The starting design is a helical minibinder of 79 residues, directed at the GlcG protein of a Dehalococcoidia bacterium.

Target sequence: MIEQQTLGLAEAEKAVTAMTEEASKGGRPMSMAVVDAWGNLISFARMNGASPLTARMAINKAYTAASFGIDTRNVNQWFKDAGKDVAWYDDHRLTVIHGGVAIRTKEGTLVGAIGTSGRHEDEDEALALVGKKALEDDI

Starting binder sequence: NKKERKELVEELKDIVRNFLGGVKRQGSVVFDTKEQIRKMFKKRLKEIKKEAKELGLSEEMEEYLEEMEEKLEKYLEKN

The two are predicted to dock like this:
């Protein structure tokens, strides 16, 4: 029998609020997702005007970061370095597009992940990092 | 200033710490050999060392980066 620490609803909503506030300052509307340590969705927001594809991508980026325990930017590089294709995992939710960010405690325990979509992938990642920063005192 | 330097150092350390955590979680699933994992991890540490140098933080980061490389090696020997 094992215990697993994970983000809860309060932490997920705190991150989504911080990201929504930041994204509202200007630019294209976005979607934001926070998942638990198992990659299951806890909280989600889609800004008015963000396309349905941004919603799926935000969720998938969060899921991928939780699954691998690293940011999706690094998943992309890992598959390149290994000479492998993420599609071989036969899980269509996996994506290597930047914008998924793993969330760990200071002790190194993976507790969940954040994913965002709606702008350039580096801007998506920057917004996810705002959400992560908002949790720094909780993790 | 001194507070800003501390924050930048913690950000760089967090990047390395998270990367090692990912290796422990899925490294052996993605990579076929321990040598591939070592090579990939060393490449990442070199990038962080370069960033630290550009920010004037080489001295603050040197011992930490050596420590993290040793942690990877111990992990790979055990697993």
């Amino acid at each position: 029998m094992i215990e697993q620490q994970t983000l809860g609803l309060a932490e997920a909503e705190k991150a989504v609020t911080a990201m929504t506030e930041e994204a509202s300052k200007g630019g294209r509307p976005m979607s934001m997702a926070v998942v638990d340590a198992w990659g299951n969705l806890i909280s989600f927001a889609r800004m008015n005007g963000a396309s349905p594809l941004t919603a799926r991508m935000a969720i998938n980026k969060a899921y991928t970061a939780a699954s691998f325990g690293i940011d999706t930017r690094n998943v992309n590089q890992w598959f390149k370095d290994a000479g492998k294709d993420v599609a071989w995992y036969d899980d269509h939710r996996l994506t290597v597009i930047h914008g998924g960010v793993a969330i760990r405690t200071k002790e190194g325990t993976l507790v969940g992940a954040i994913g965002t979509s709606g702008r350039h992938e580096d801007e998506d990642e920057a917004l996810a990092l705002v959400g992560k920063k908002a949790l720094e005192d909780d993790i | 200033n001194k507070k800003e330097r501390k924050e930048l150092v913690e950000e760089l350390k967090d990047i390395v710490r998270n990367f090692l955590g990912g290796v422990k979680r899925q490294g052996s699933v993605v990579f076929d050999t321990k040598e591939q994992i070592r090579k990939m991890f060393k490449k990442r540490l070199k990038e962080i060392k370069k960033e630290a140098k550009e920010l004037g933080l080489s001295e603050e980061m040197e011992e930490y980066l050596e420590e993290m490389e040793e942690k990877l090696e111990k992990y790979l020997e055990k697993n």

All structures and binding outcomes described here come from computation, and none has been measured.

The binder engages mainly through its first helix and the following loop. Its Phe19, Val23, Val30 and Phe31, with Met40 from the second helix, gather around target Trp78. Binder Arg25 and Gln26 lie against target Phe68 and hydrogen-bond to the nearby backbone. Salt bridges join binder Asp14, Asp32 and Lys43 to target Lys132, Lys84 and Asp81, respectively. Each variant is built on and compared with the template, the best design so far.

## Position 60

The replacement p.Glu60Asp shortens an acidic residue in the third helix that has no steady target contact. The modelled interaction is essentially unchanged, and the template stays. Asp60 also lies clear of the target, which probably explains the indifference.

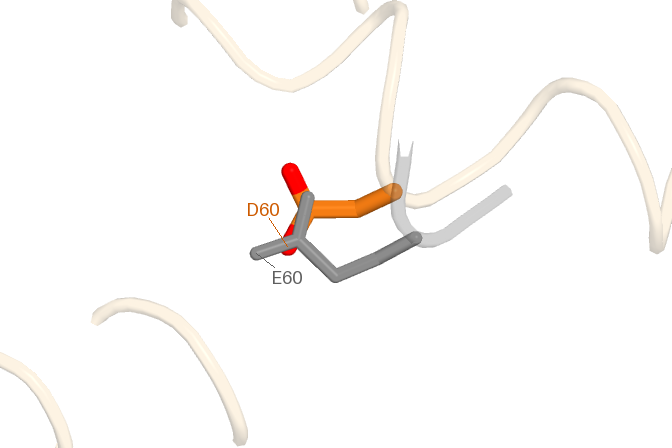
The p.Glu60Asp site, with no target residue near enough to draw; close-ups show the old side chain in gray, the new one in orange and target residues in blue. Only one of the repeated predictions is pictured each time, with dashes for its possible hydrogen bonds; the discussion ignores those that don't recur across predictions.

## Positions 25, 27 and 40

This variant combines p.Arg25Lys, p.Gly27Ile and p.Met40Ile. Arg25 hydrogen-bonds to the backbone of target Ala66 and Ser67 and rests on Phe68 and Leu110; Gly27 grazes target Trp78, and Met40 packs against it.

The modelled interaction gets weaker, and the variant is dropped. No reliable pose emerges. Lysine may fail to reproduce arginine's spread of hydrogen bonds, or Ile27 may crowd Trp78, but the effects cannot be separated.

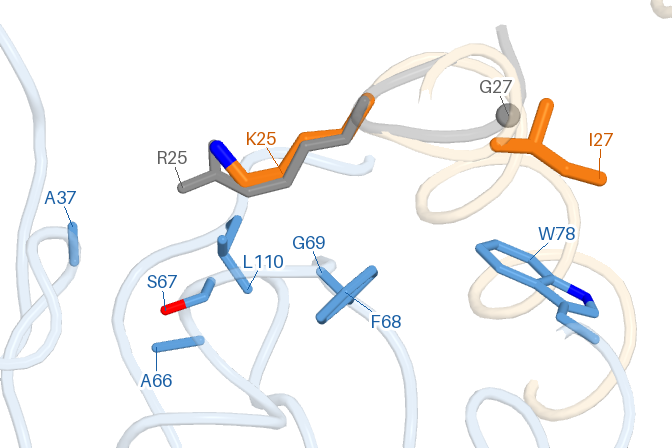
The replacements p.Arg25Lys and p.Gly27Ile, with target Ala66, Ser67, Phe68, Trp78 and Leu110.

## Position 44

In the second helix, p.Arg44His changes a residue that only brushes target Asn74. The modelled interaction gets stronger, and this variant becomes the template. His44 has no steady target contact, and binder Asn18 stops packing on target Arg104, so the contacts do not explain the gain.

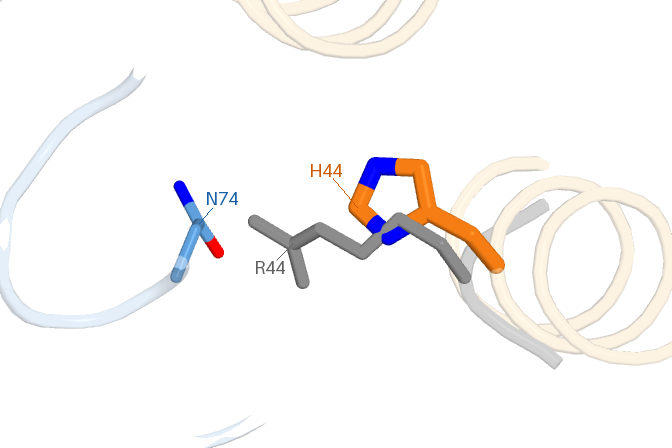
The replacement p.Arg44His beside target Asn74.

## Positions 7 and 17

Here p.Glu7Asp accompanies p.Arg17Tyr. Glu7 scarcely reaches target Lys133, while Arg17 lies against target Lys106 and Gly108.

The result is a weaker modelled interaction, and neither replacement is kept. Asp7 remains marginal. Tyr17 retains the Gly108 contact and hydrogen-bonds to the target backbone from Lys106 to Gly108. These added bonds bring no net benefit, and the cause of the loss is unclear.

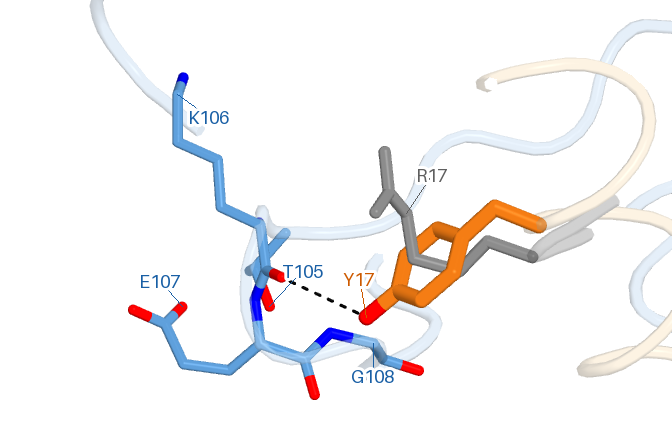
The replacement p.Arg17Tyr at the target loop from Thr105 to Gly108.

## Positions 19 and 40

The replacements are p.Phe19Tyr and p.Met40Ile. Phe19 sits against target Asn74 and Trp78, and Met40 also touches Trp78.

Together they strengthen the modelled interaction and are carried forward. Tyr19 preserves both ring contacts and adds a hydrogen bond to Trp78, while Ile40 packs on target Asp81. Binder Arg17 loses its packing on target Lys106. A hydroxyl that adds a polar bond without sacrificing aromatic packing is a plausible benefit, although Ile40 may contribute too.

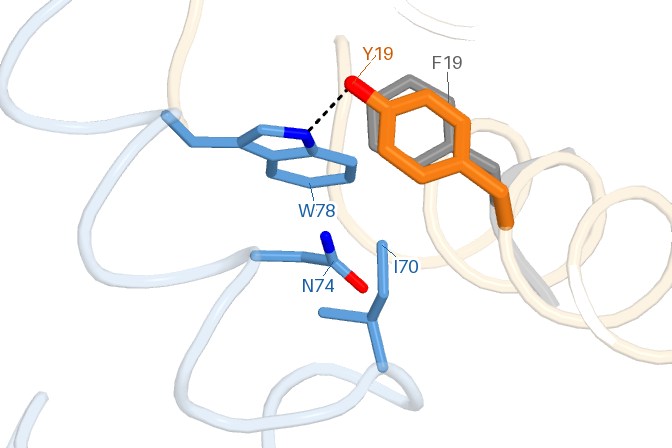
The replacement p.Phe19Tyr with target Ile70, Asn74 and Trp78.

## Positions 25, 31 and 40

This variant carries p.Arg25Ser, p.Phe31Val and p.Ile40Tyr. Arg25 bonds to the target backbone beside Phe68, Phe31 covers target Trp78, Ala82 and Asp81, and Ile40 touches that same aspartate.

The modelled interaction gets much weaker, leaving the template in place. The binder has no dependable pose. Serine and valine are probably too short to replace the lost contacts, and Tyr40 may add crowding.

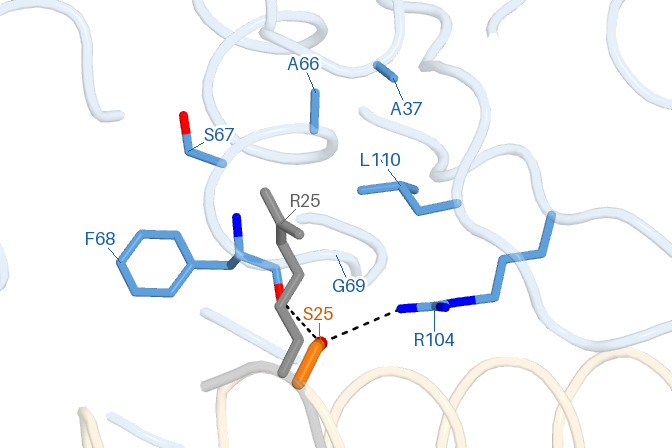
The replacement p.Arg25Ser with target Ala66, Ser67, Phe68 and Leu110.

## Positions 19 and 31

Next, p.Tyr19Phe removes the hydroxyl from the ring bonded to target Trp78, and p.Phe31Arg changes the ring lying on target Trp78, Asp81 and Ala82.

A large weakening of the modelled interaction rules out the pair, and the binder's placement becomes uncertain. Since earlier templates bind in the model with Phe19, suspicion falls mainly on Arg31, which puts a flexible, charged group in place of a hydrophobic ring.

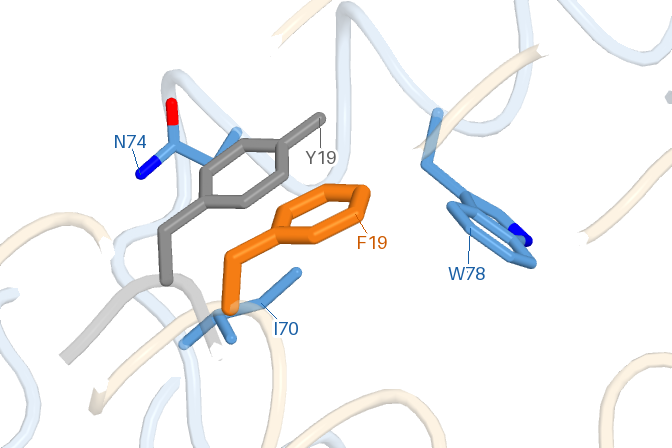
The replacement p.Tyr19Phe with target Ile70, Asn74 and Trp78.

## Position 14

With p.Asp14Asn, the binder gives up the charge that pairs with target Lys132. The modelled interaction holds about level, and the template is retained. Asn14 makes no lasting contact, suggesting that the salt bridge contributes little, as is common for charge pairs exposed to water.

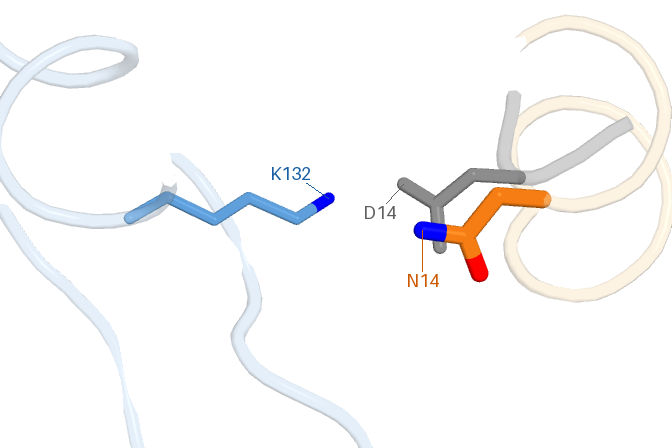
The replacement p.Asp14Asn near target Lys132.

## Position 21

The replacement p.Gly21Ile adds a branched side chain where the binder backbone hydrogen-bonds to target Arg104. The modelled interaction weakens sharply, so Gly21 stays.

Ile21 packs on target Arg104 and Gly108, but the backbone bond disappears. Binder Arg25 also loses its bonds to target Ala66 and Ser67 and its contact with Phe68. The added bulk appears to displace the helix from a close fit that glycine permits.

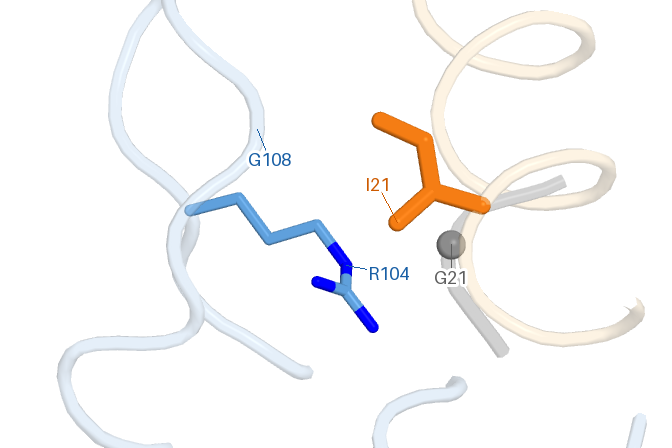
The replacement p.Gly21Ile with target Arg104 and Gly108.

## Position 19

In p.Tyr19His, a smaller ring replaces the tyrosine that contacts target Asn74 and both packs against and bonds to Trp78. This variant gives a weaker modelled interaction and is set aside.

His19 keeps only the Asn74 contact, although binder Arg17 regains its packing on target Lys106. The shorter, more polar side chain apparently cannot engage Trp78 as tyrosine does.

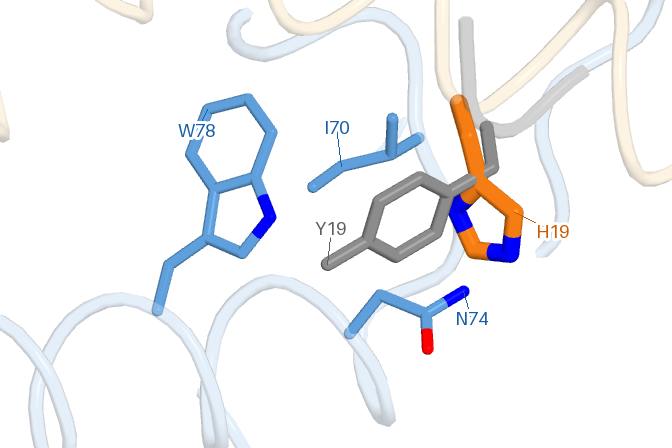
The replacement p.Tyr19His with target Ile70, Asn74 and Trp78.

## Position 31

The replacement p.Phe31Trp enlarges the loop residue resting on target Trp78, Asp81 and Ala82. The modelled interaction becomes far weaker, and Phe31 is retained.

Trp31 touches the same residues, and binder Arg25 adds packing on target Ser67, so the contacts offer no clear explanation. The site may suit the shape of a phenyl ring more closely than that of an indole.

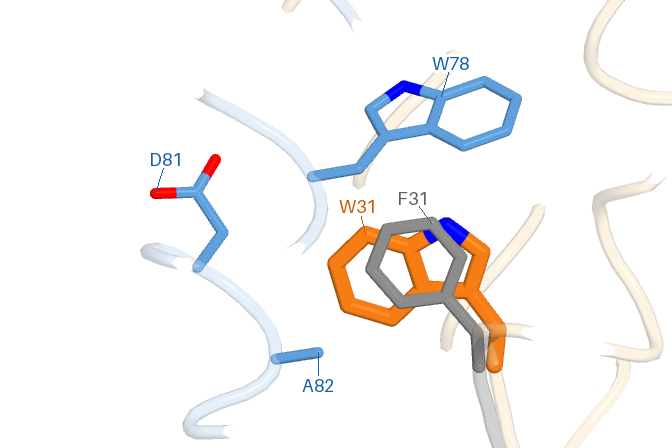
The replacement p.Phe31Trp against target Trp78, Asp81 and Ala82.

## Positions 25 and 40

This variant pairs p.Arg25Pro with p.Ile40Met. Arg25 engages target Ala66, Ser67, Phe68 and Leu110, and Ile40 meets target Asp81. The modelled interaction is much weaker, and the template stands.

Met40 still touches Asp81, but Pro25 has no steady contact. Binder Val23 leaves target Trp78 and Lys43 loses its salt bridge, while binder Asn18 gains a bond to the backbone of target Asp71. Proline is the likelier cause, since it removes arginine's bonds and tends to distort helices.

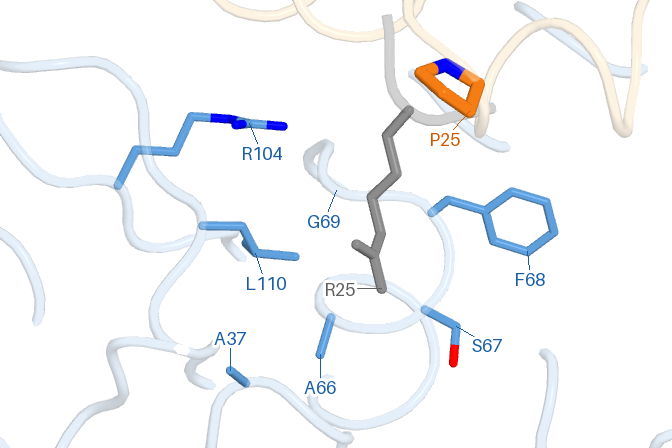
The replacement p.Arg25Pro with target Ala66, Ser67, Phe68 and Leu110.

## Positions 15, 26 and 43

Here p.Ile15Asp, p.Gln26Ala and p.Lys43Arg enter together. Ile15 has no steady target contact, Gln26 touches target Phe68 and bonds to the Ser67 backbone, and Lys43 pairs with target Asp81.

The modelled interaction gets much stronger, and all three pass into the template. Asp15 stays off the target, Ala26 keeps the Phe68 contact without the hydrogen bond, and Arg43 maintains the salt bridge. Binder Arg17 again packs on target Lys106. Alanine may stabilize the helix and arginine may hold the carboxylate better, but no replacement can be credited individually.

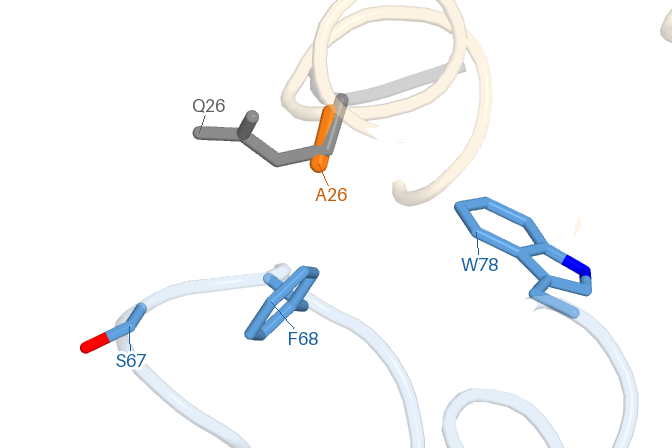
The replacement p.Gln26Ala with target Ser67, Phe68 and Trp78.

## Positions 7 and 22

The replacement p.Glu7Asp returns, now with p.Gly22Gln. Glu7 is at the edge of target Lys133, while Gly22 lightly touches target Phe68, Gly69, Ile70, Trp78 and Arg104.

The pair greatly weakens the modelled interaction and is discarded. Asp7 makes no steady contact. Gln22 packs on target Ile70 and bonds to Asp71 and Asn74, but binder Arg25 loses its bonds to the target backbone, and binder Asn18 its packing on target Arg104. A side chain in this confined spot probably shifts the helix.

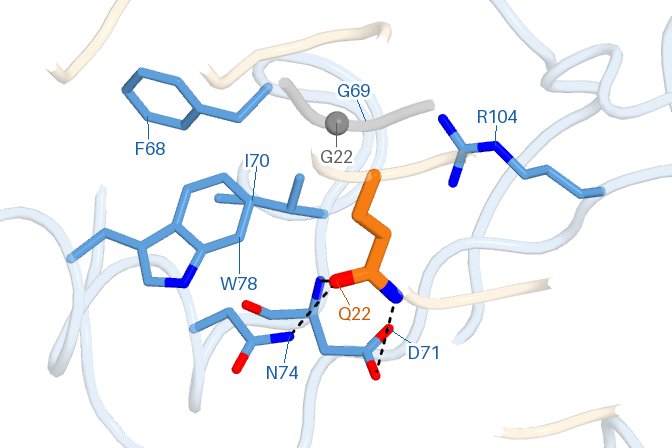
The replacement p.Gly22Gln with target Phe68, Ile70, Asp71 and Asn74.

## Position 29

The replacement p.Val29Ile extends a residue that packs on target Tyr89 and bonds to it through the binder backbone. Little changes in the modelled interaction, and Val29 stays. Ile29 preserves both contacts, so the extra carbon seems to be accommodated without benefit.

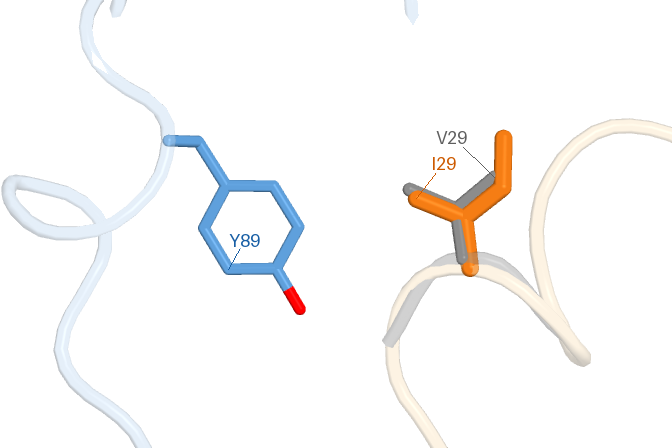
The replacement p.Val29Ile beside target Tyr89.

## Positions 19, 27 and 31

This variant joins p.Tyr19Trp, p.Gly27Ala and p.Phe31Asn. All three original residues border target Trp78, Gly27 only faintly; Tyr19 also touches target Asn74, and Phe31 target Asp81 and Ala82.

The modelled interaction weakens substantially, and none is adopted. Trp19 adds packing on target Ile70 and bonds to Asn74 instead of Trp78. Ala27 touches Trp78, but Asn31 merely skims target Lys84. Binder Arg17 and Asn18 lose contacts with target Lys106 and Arg104, respectively. Losing the Phe31 ring is a likely contributor, though it is not isolated here.

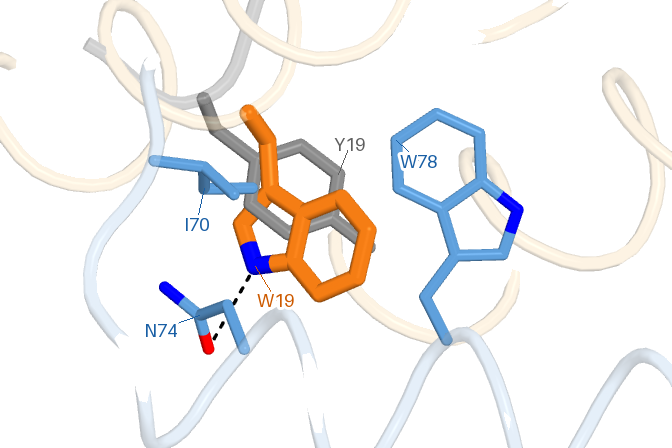
The replacement p.Tyr19Trp with target Ile70, Asn74 and Trp78.

## The resulting design

The best design carries p.Ile15Asp, p.Phe19Tyr, p.Gln26Ala, p.Met40Ile, p.Lys43Arg and p.Arg44His. Its modelled interaction is much stronger than that of the starting design, and its interface is predicted with confidence.

Final binder sequence: NKKERKELVEELKDDVRNYLGGVKRAGSVVFDTKEQIRKIFKRHLKEIKKEAKELGLSEEMEEYLEEMEEKLEKYLEKN

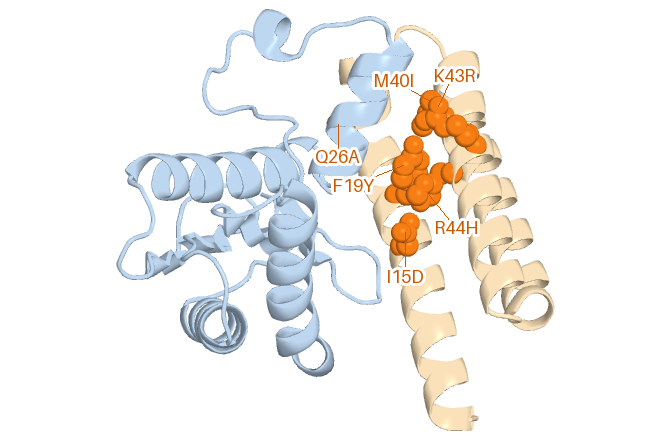
The final complex, with the target in pale blue, the binder in pale orange and side chains that differ from the start as orange spheres.

## What the target wants

The predictions favor a largely hydrophobic cluster around target Trp78, formed by binder Tyr19, Val23, Val30, Phe31 and Ile40. Position 19 does best with a ring that reaches Trp78, with tyrosine also supplying a hydrogen bond. Position 31 favors phenylalanine: tryptophan alone does much worse, as does every combination that puts a smaller or charged residue there.

Near target Phe68, the predictions favor binder Arg25, bonded to the target backbone, and accommodate a small Ala26. Glycine is preferred at binder position 21 and probably at 22, where larger side chains gain local contacts while Arg25 loses its bonds. Binder Arg43 and Asp32 complement target Asp81 and Lys84, and binder Arg17 and Asn18 engage target Lys106 and Arg104. Position 29 accepts valine or isoleucine, and the charge at 14 appears dispensable. The changes to avoid are those that add bulk where the first helix approaches closely, remove Arg25 or reshape Phe31.